The target is a bacterial mRNA interferase.

Target sequence: MNTKDIYLVDLNPTKGAEINKARPCIIVSNDDVGVLPLKIVVPLIGYKEHHNKSWLVKIEPTKNTGLSKDSTADPMHIRSVSHDRILKKIGYIDDSTYLKLKDAIKVVLDLQYA

Starting binder sequence: SRSKFSDEELRQMAEQIVLFLDRMVGVPRSSFDSELLFEAVRDNITDDTPSIREVMESYRELRAQ

Structure prediction before any mutation:
């Protein structure tokens, strides 16, 4: 699994939750060799018009993203997850969307003024 | 409930966050206090993996002391 990929991820507090409670997430970390099997992800939620904020990123349903509807990437919920929670590849985002997501992550983590 | 992870595992999580921030946004690894980031991870660990945003908020609070 690679940076910019979209996967179904089990975000429940305990591992092994039902797959219909999993949600699409964008992988934003690179693979780390010889470290804990963890990925850093940004979850997607359903798009709403009030999601027009500088720290939220719209992800469209395309052949590449594999999504069925307009979605919002929400970096406010950026988290590290165990590889065991990453279930099924859905698609991927392009570089221009990834750049927007990087900027949104900087805003949420208060890093844009470094 | 918070003892699922050893101190070594928590330090590895902190290191992964540092590597992520270096690769994602170009924040140099040397700009982080590794012990304070470890404490921030430990303070925010639950039965599951930590929220990166909460870790970074805690880290900044520790750094400002």
């Amino acid at each position: 699994m690679n940076t910019k990929d979209i996967y179904l991820v089990d975000l429940n507090p305990t591992k092994g939750a039902e797959i219909n409670k999993a949600r699409p997430c964008i992988i934003v970390s690179n693979d780390d060799v010889g470290v804990l099997p963890l990925k850093i992800v940004v979850p997607l939620i359903g798009y709403k018009e009030h999601h027009n904020k500088s720290w939220l990123v719209k992800i469209e349903p395309t052949k590449n993203t594999g999504l069925s509807k307009d979605s919002t990437a929400d970096p406010m919920h950026i988290r590290s997850v165990s590889h065991d929670r990453i279930l099924k590849k859905i698609g991927y985002i392009d570089d221009s969307t990834y750049l927007k997501l990087k900027d949104a992550i900087k805003v949420v983590l208060d890093l844009q003024y470094a | 409930s918070r003892s699922k992870f050893s101190d070594e595992e928590l330090r590895q999580m902190a290191e992964q966050i540092v590597l992520f921030l270096d690769r994602m946004v170009g924040v140099p690894r040397s700009s982080f206090d590794s012990e304070l980031l470890f404490e921030a991870v430990r303070d925010n660990i639950t039965d599951d993996t930590p929220s990166i945003r909460e870790v970074m908020e805690s880290y900044r609070e520790l750094r400002a002391q």

Every structure and binding effect described here is a computational prediction, not a measurement.

## Trial 1: positions 9 and 21

Does E9→D + L21→H reduce binding? Yes, predicted binding falls sharply. In the binder's first helix, E9 rests against target L36, and L21 grazes target L109 and L111. The variant has no reliable placement, and either the shorter acid or the more polar ring could be responsible.

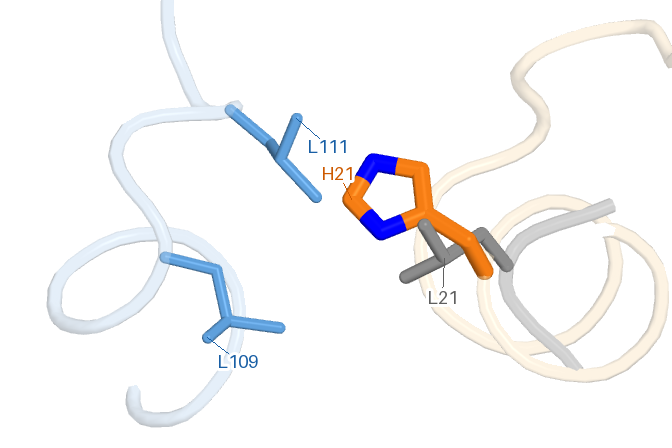
L21→H near target L109 and L111, overlaid on the earlier pose, with the old side chain gray, the new one orange and target residues blue. The close-ups each come from a single predicted structure, whose polar contacts are dashed; only those that persist from model to model count as bonds in the text.

## Trial 2: position 20

Does F20→Y weaken the interaction? Yes, the modelled interaction is far weaker. In the first helix, F20 sits against target V28, S29, I40 and I78. Tyrosine leaves the docking uncertain, perhaps because this mostly nonpolar patch closely fits phenylalanine and cannot accommodate a hydroxyl.

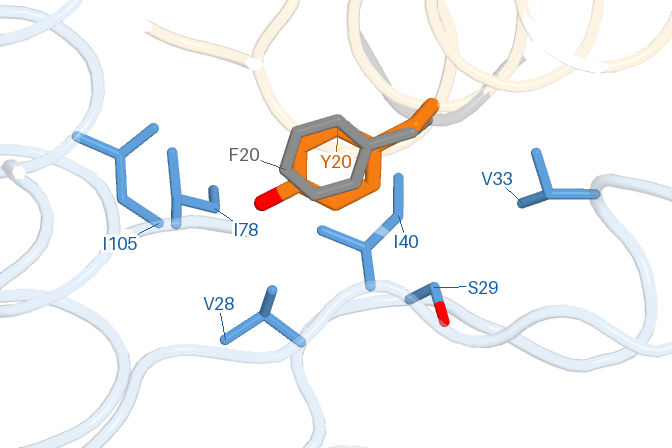
F20→Y among target V28, S29, I40 and I78.

## Trial 3: positions 21 and 47

Does L21→E + D47→W improve or worsen binding? It greatly worsens predicted binding, leaving no dependable pose. L21 only brushes target L109 and L111, and loop residue D47 only brushes target P13. A charge beside leucines may be costly, but the tryptophan could also be at fault.

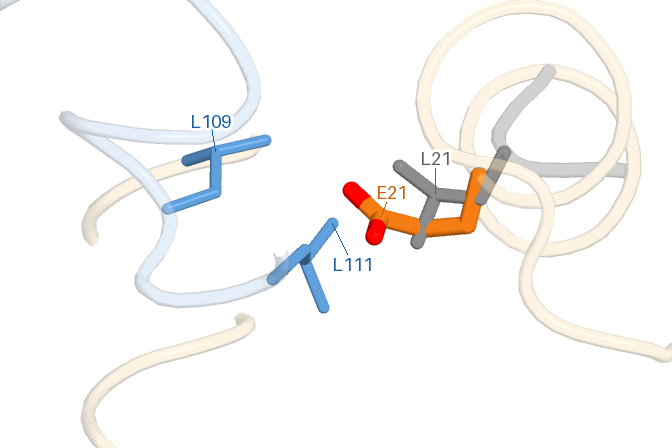
L21→E near target L109 and L111, overlaid on the earlier pose.

## Trial 4: position 50

Is the P50→D variant a poorer binder than the working design? Yes, it is predicted to be much poorer, with no clear docking. The loop proline hardly meets target R79 and S80, so contacts do not explain the loss. Aspartate may alter the loop's shape.

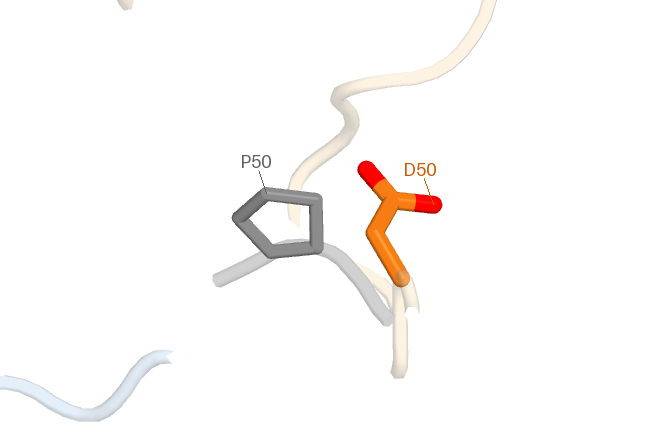
P50→D, with no target residue close enough to draw.

## Trial 5: position 56

Does the M56→Q variant retain less affinity? Yes, far less is predicted, and its placement is uncertain. M56, in the third helix, only grazes target L109. A polar amide may suit this oily neighbourhood poorly, or disturb the binder's own packing.

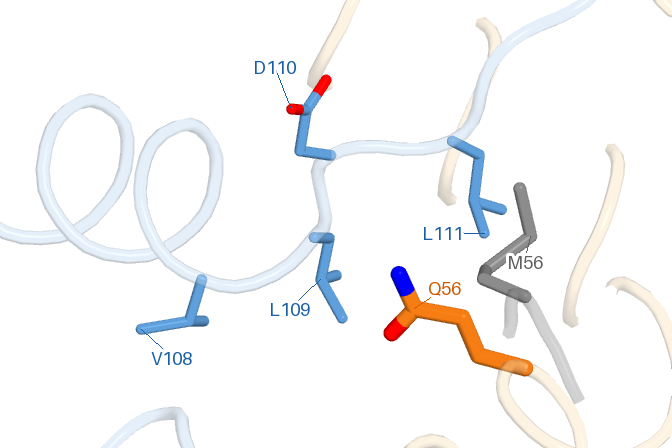
M56→Q near target V108, L109, D110 and L111.

## Trial 6: positions 52 and 53

Would you keep I52→V + R53→E or drop it? Drop it; predicted binding suffers and the pose becomes unreliable. In the third helix, I52 lies against target I78, R79 and L109, with a backbone hydrogen bond to I78. R53 bonds to the backbone of target M76 and touches M76, V108 and L109. Reduced bulk at 52 or an acid at 53 could explain the decline.

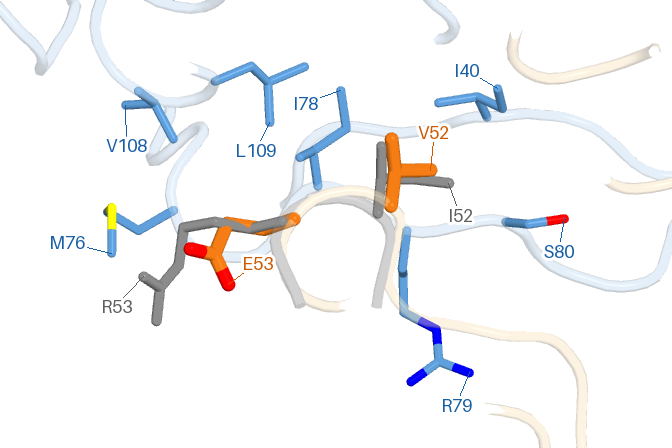
I52→V + R53→E near target M76, I78, R79 and L109.

## Trial 7: positions 52 and 53

Does I52→T + R53→L reduce binding? Yes, computed binding drops steeply, with no trustworthy pose. Threonine brings a hydroxyl to where I52 meets target I78 and L109, while leucine cannot make arginine's side-chain bond to target M76. Their effects cannot be separated.

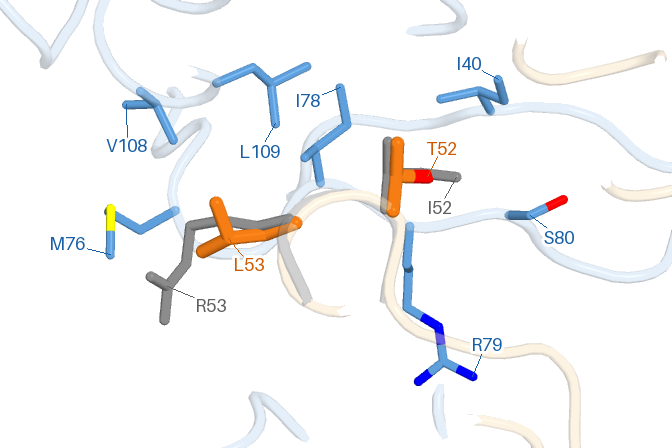
I52→T + R53→L near target M76, I78, R79 and L109.

## Trial 8: positions 21 and 51

Does L21→W + S51→A weaken the interaction? Yes, severely in the model, which cannot place the variant reliably. Loop residue S51 just reaches target I78 and R79, and L21 is similarly peripheral. Every replacement of L21 fares badly, suggesting that leucine supports the fold, though none is tested alone.

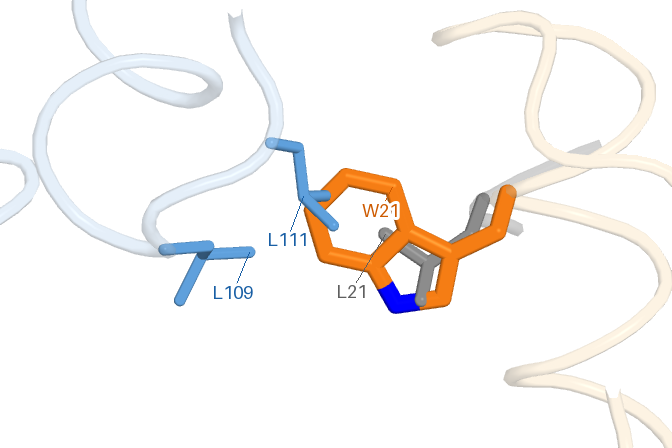
L21→W near target L109 and L111, overlaid on the earlier pose.

## Trial 9: position 48

Does D48→S improve or worsen binding? Neither; the prediction looks neutral. This loop aspartate forms a salt bridge with target R85, whereas serine only skims target R79 and R85. The bridge appears dispensable, as charge pairs exposed to water often are.

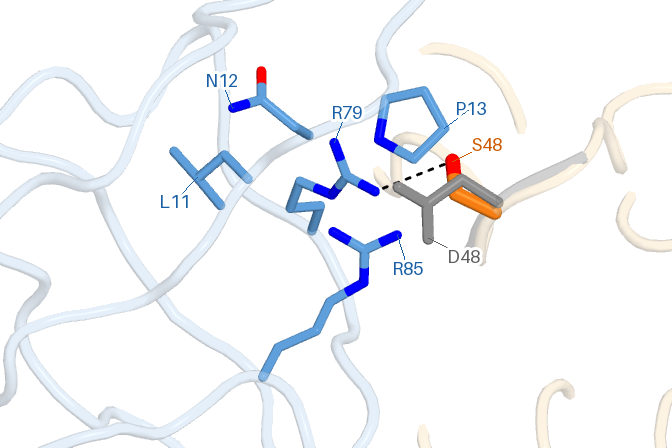
D48→S near target R79 and R85.

## Trial 10: positions 24 and 51

Is the M24→F + S51→A variant a poorer binder? Yes, it is expected to be far poorer, and its docking is unresolved. M24, in the first helix, contacts target V28, Y98 and K102, and its backbone hydrogen-bonds to K102. A rigid ring may crowd that site, but S51→A, shared with trial 8, is also a suspect.

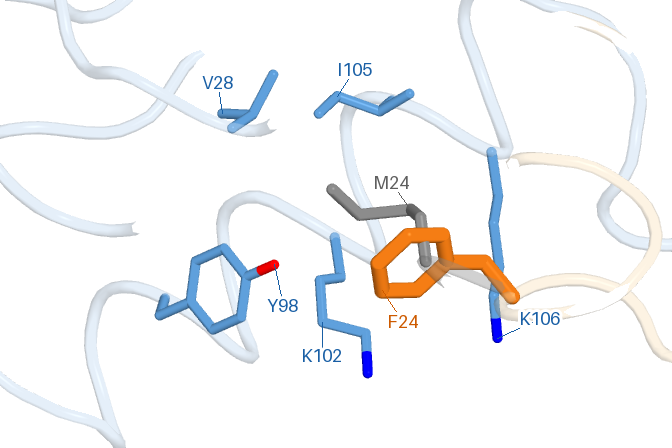
M24→F near target V28, Y98 and K102, overlaid on the earlier pose.

## Trial 11: positions 24 and 53

Does the M24→V + R53→V variant retain less affinity? No, it is predicted to hold more, and becomes the working design. V24 keeps only its contact with target K102, and V53 only its packing against target M76. Elsewhere, binder E15 and L19 reach target V33 and D31, while binder R23 loses its salt bridge to target D32. Smaller side chains may let the binder settle differently, though neither change can be credited alone.

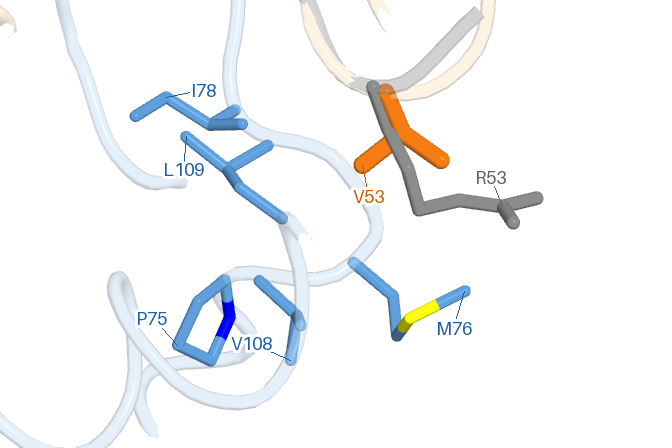
R53→V near target M76, V108 and L109.

## Trial 12: positions 52 and 53

Would you keep I52→Q + V53→W or drop it? Drop it; modelled binding suffers badly and no pose is convincing. I52 now touches target I40 as well as I78, R79 and L109, a largely hydrophobic setting that probably disfavors glutamine. Tryptophan may also be too large beside target M76.

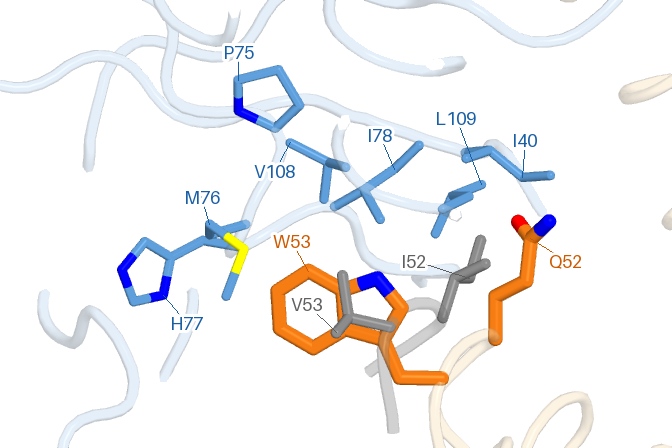
I52→Q + V53→W near target I40, M76, I78 and L109.

## Trial 13: positions 20 and 49

Does F20→V + T49→I reduce binding? Yes, the predicted loss is large, and the placement doubtful. F20 covers target V28, S29, I40, I78 and I105, a patch that valine probably cannot fill. Loop residue T49, against target V81 and R85, also loses its hydroxyl, so the cause remains ambiguous.

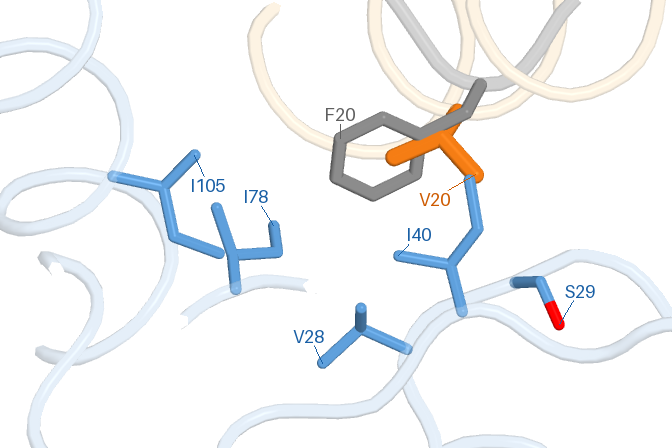
F20→V among target V28, S29, I40, I78 and I105.

## Trial 14: positions 47 and 49

Does D47→M + T49→Y weaken the interaction? No, the computed interaction is essentially unaffected. Y49 spreads over target L38, S80, V81 and S82, giving up threonine's contact with R85. M47 loses aspartate's faint contacts with target P13 and T14, and binder E15 and L19 lose theirs with target V33 and D31. Gains and losses may cancel, and the pair is not adopted.

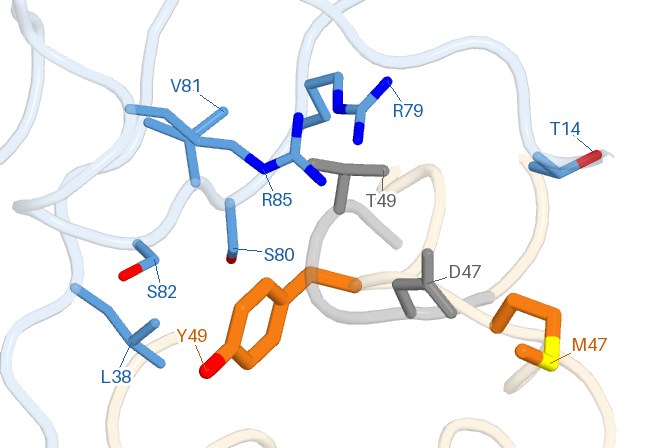
D47→M + T49→Y near target L38, S80, V81 and S82.

## Trial 15: position 25

Does V25→L improve or worsen binding? It improves predicted binding and joins the working design. In the first helix, V25 meets only target K106, while leucine also reaches target K102 and I105. The longer side chain probably buries more nonpolar surface against the isoleucine and the lysines' hydrocarbon stems.

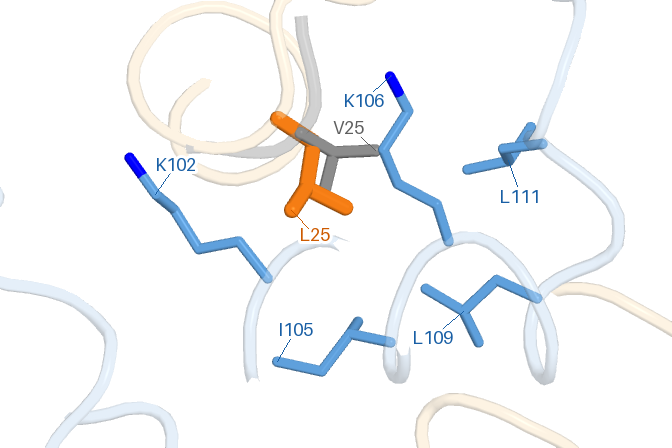
V25→L against target K102, I105 and K106.

## Trial 16: positions 16 and 50

Is the Q16→F + P50→F variant a poorer binder? No, it is predicted to be better, and both changes carry forward. In the first helix, Q16 touches target L38 and I40, and hydrogen-bonds to target S80 and the L38 backbone. F16 trades those bonds for broader packing across target S29, V33, L38, K39 and I40. F50 preserves proline's contact and backbone hydrogen bond with target S80.

Binder Q12, V24 and T46 gain contacts with target V35, S29 and P13 respectively, while binder E9 and E15 lose theirs with target L36 and V33. The ring at 16 offers a plausible explanation, but is never tested alone.

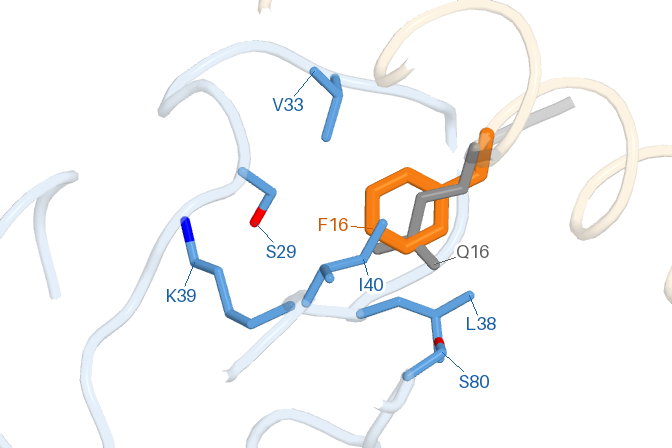
Q16→F against target S29, V33, L38, K39 and I40.

## Trial 17: positions 9 and 56

Does the E9→V + M56→F variant retain less affinity? No, predicted affinity is about the same, so the working design stands. Position 9 only grazes target L36 either way. F56 rests on target L109 and L111, where methionine merely brushes L109. Unlike the earlier glutamine, it keeps this position hydrophobic, which may be why it is tolerated.

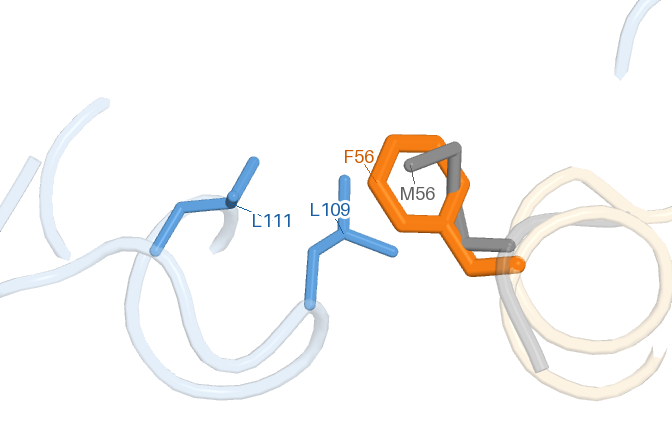
M56→F against target L109 and L111.

## Trial 18: position 60

Would you keep R60→Y or drop it? Either would do, since predicted binding doesn't shift, and R60 stays. Both residues hydrogen-bond from the third helix to the backbone of target L109, and tyrosine also leans on target D110. Positive charge seems unnecessary here.

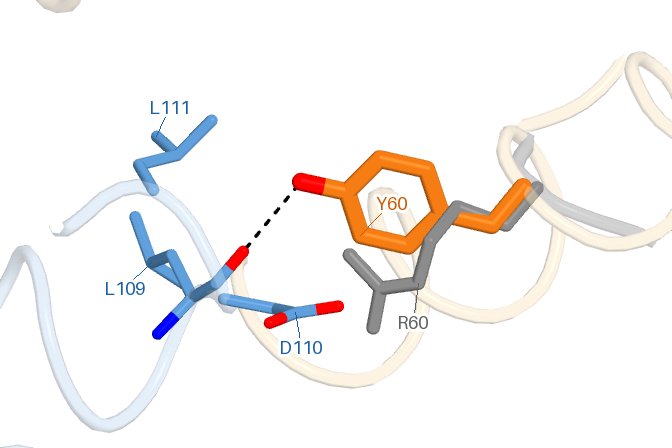
R60→Y near target L109, D110 and L111.

## The final design

The best design comes from trial 16 and carries Q16→F + M24→V + V25→L + P50→F + R53→V. It is predicted to bind far better than the starting binder, with a confidently modelled interface.

Final sequence: SRSKFSDEELRQMAEFIVLFLDRVLGVPRSSFDSELLFEAVRDNITDDTFSIVEVMESYRELRAQ

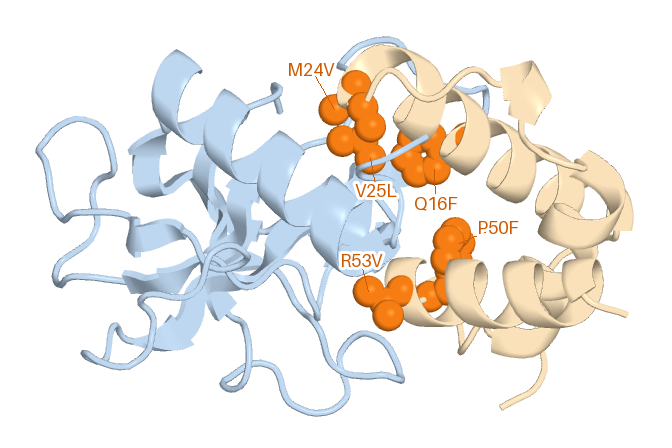
The final complex, with the target pale blue, the binder pale orange and side chains that differ from the start as orange spheres.

## What this target wants

The predictions favor hydrophobic side chains of suitable size around target I40 and I78. Binder F20 and I52 appear to anchor this region, although I52 is only ever changed together with position 53. F16 extends the coverage toward target V33 and L38, and L25 reaches target I105 between K102 and K106. Valines at binder positions 24 and 53 are favored as a pair.

In the binder's loop, proline and phenylalanine at 50 both preserve a backbone bond to target S80. Position 56 accepts methionine or phenylalanine, while the charges of binder D48 and R60 appear individually optional.

The predictions disfavor tyrosine at binder position 20, aspartate at 50 and glutamine at 56. Less certainly, because the evidence comes from paired changes, they argue against replacing L21 or S51, putting smaller or polar residues at 52, and placing bulky rings at 24 or 53.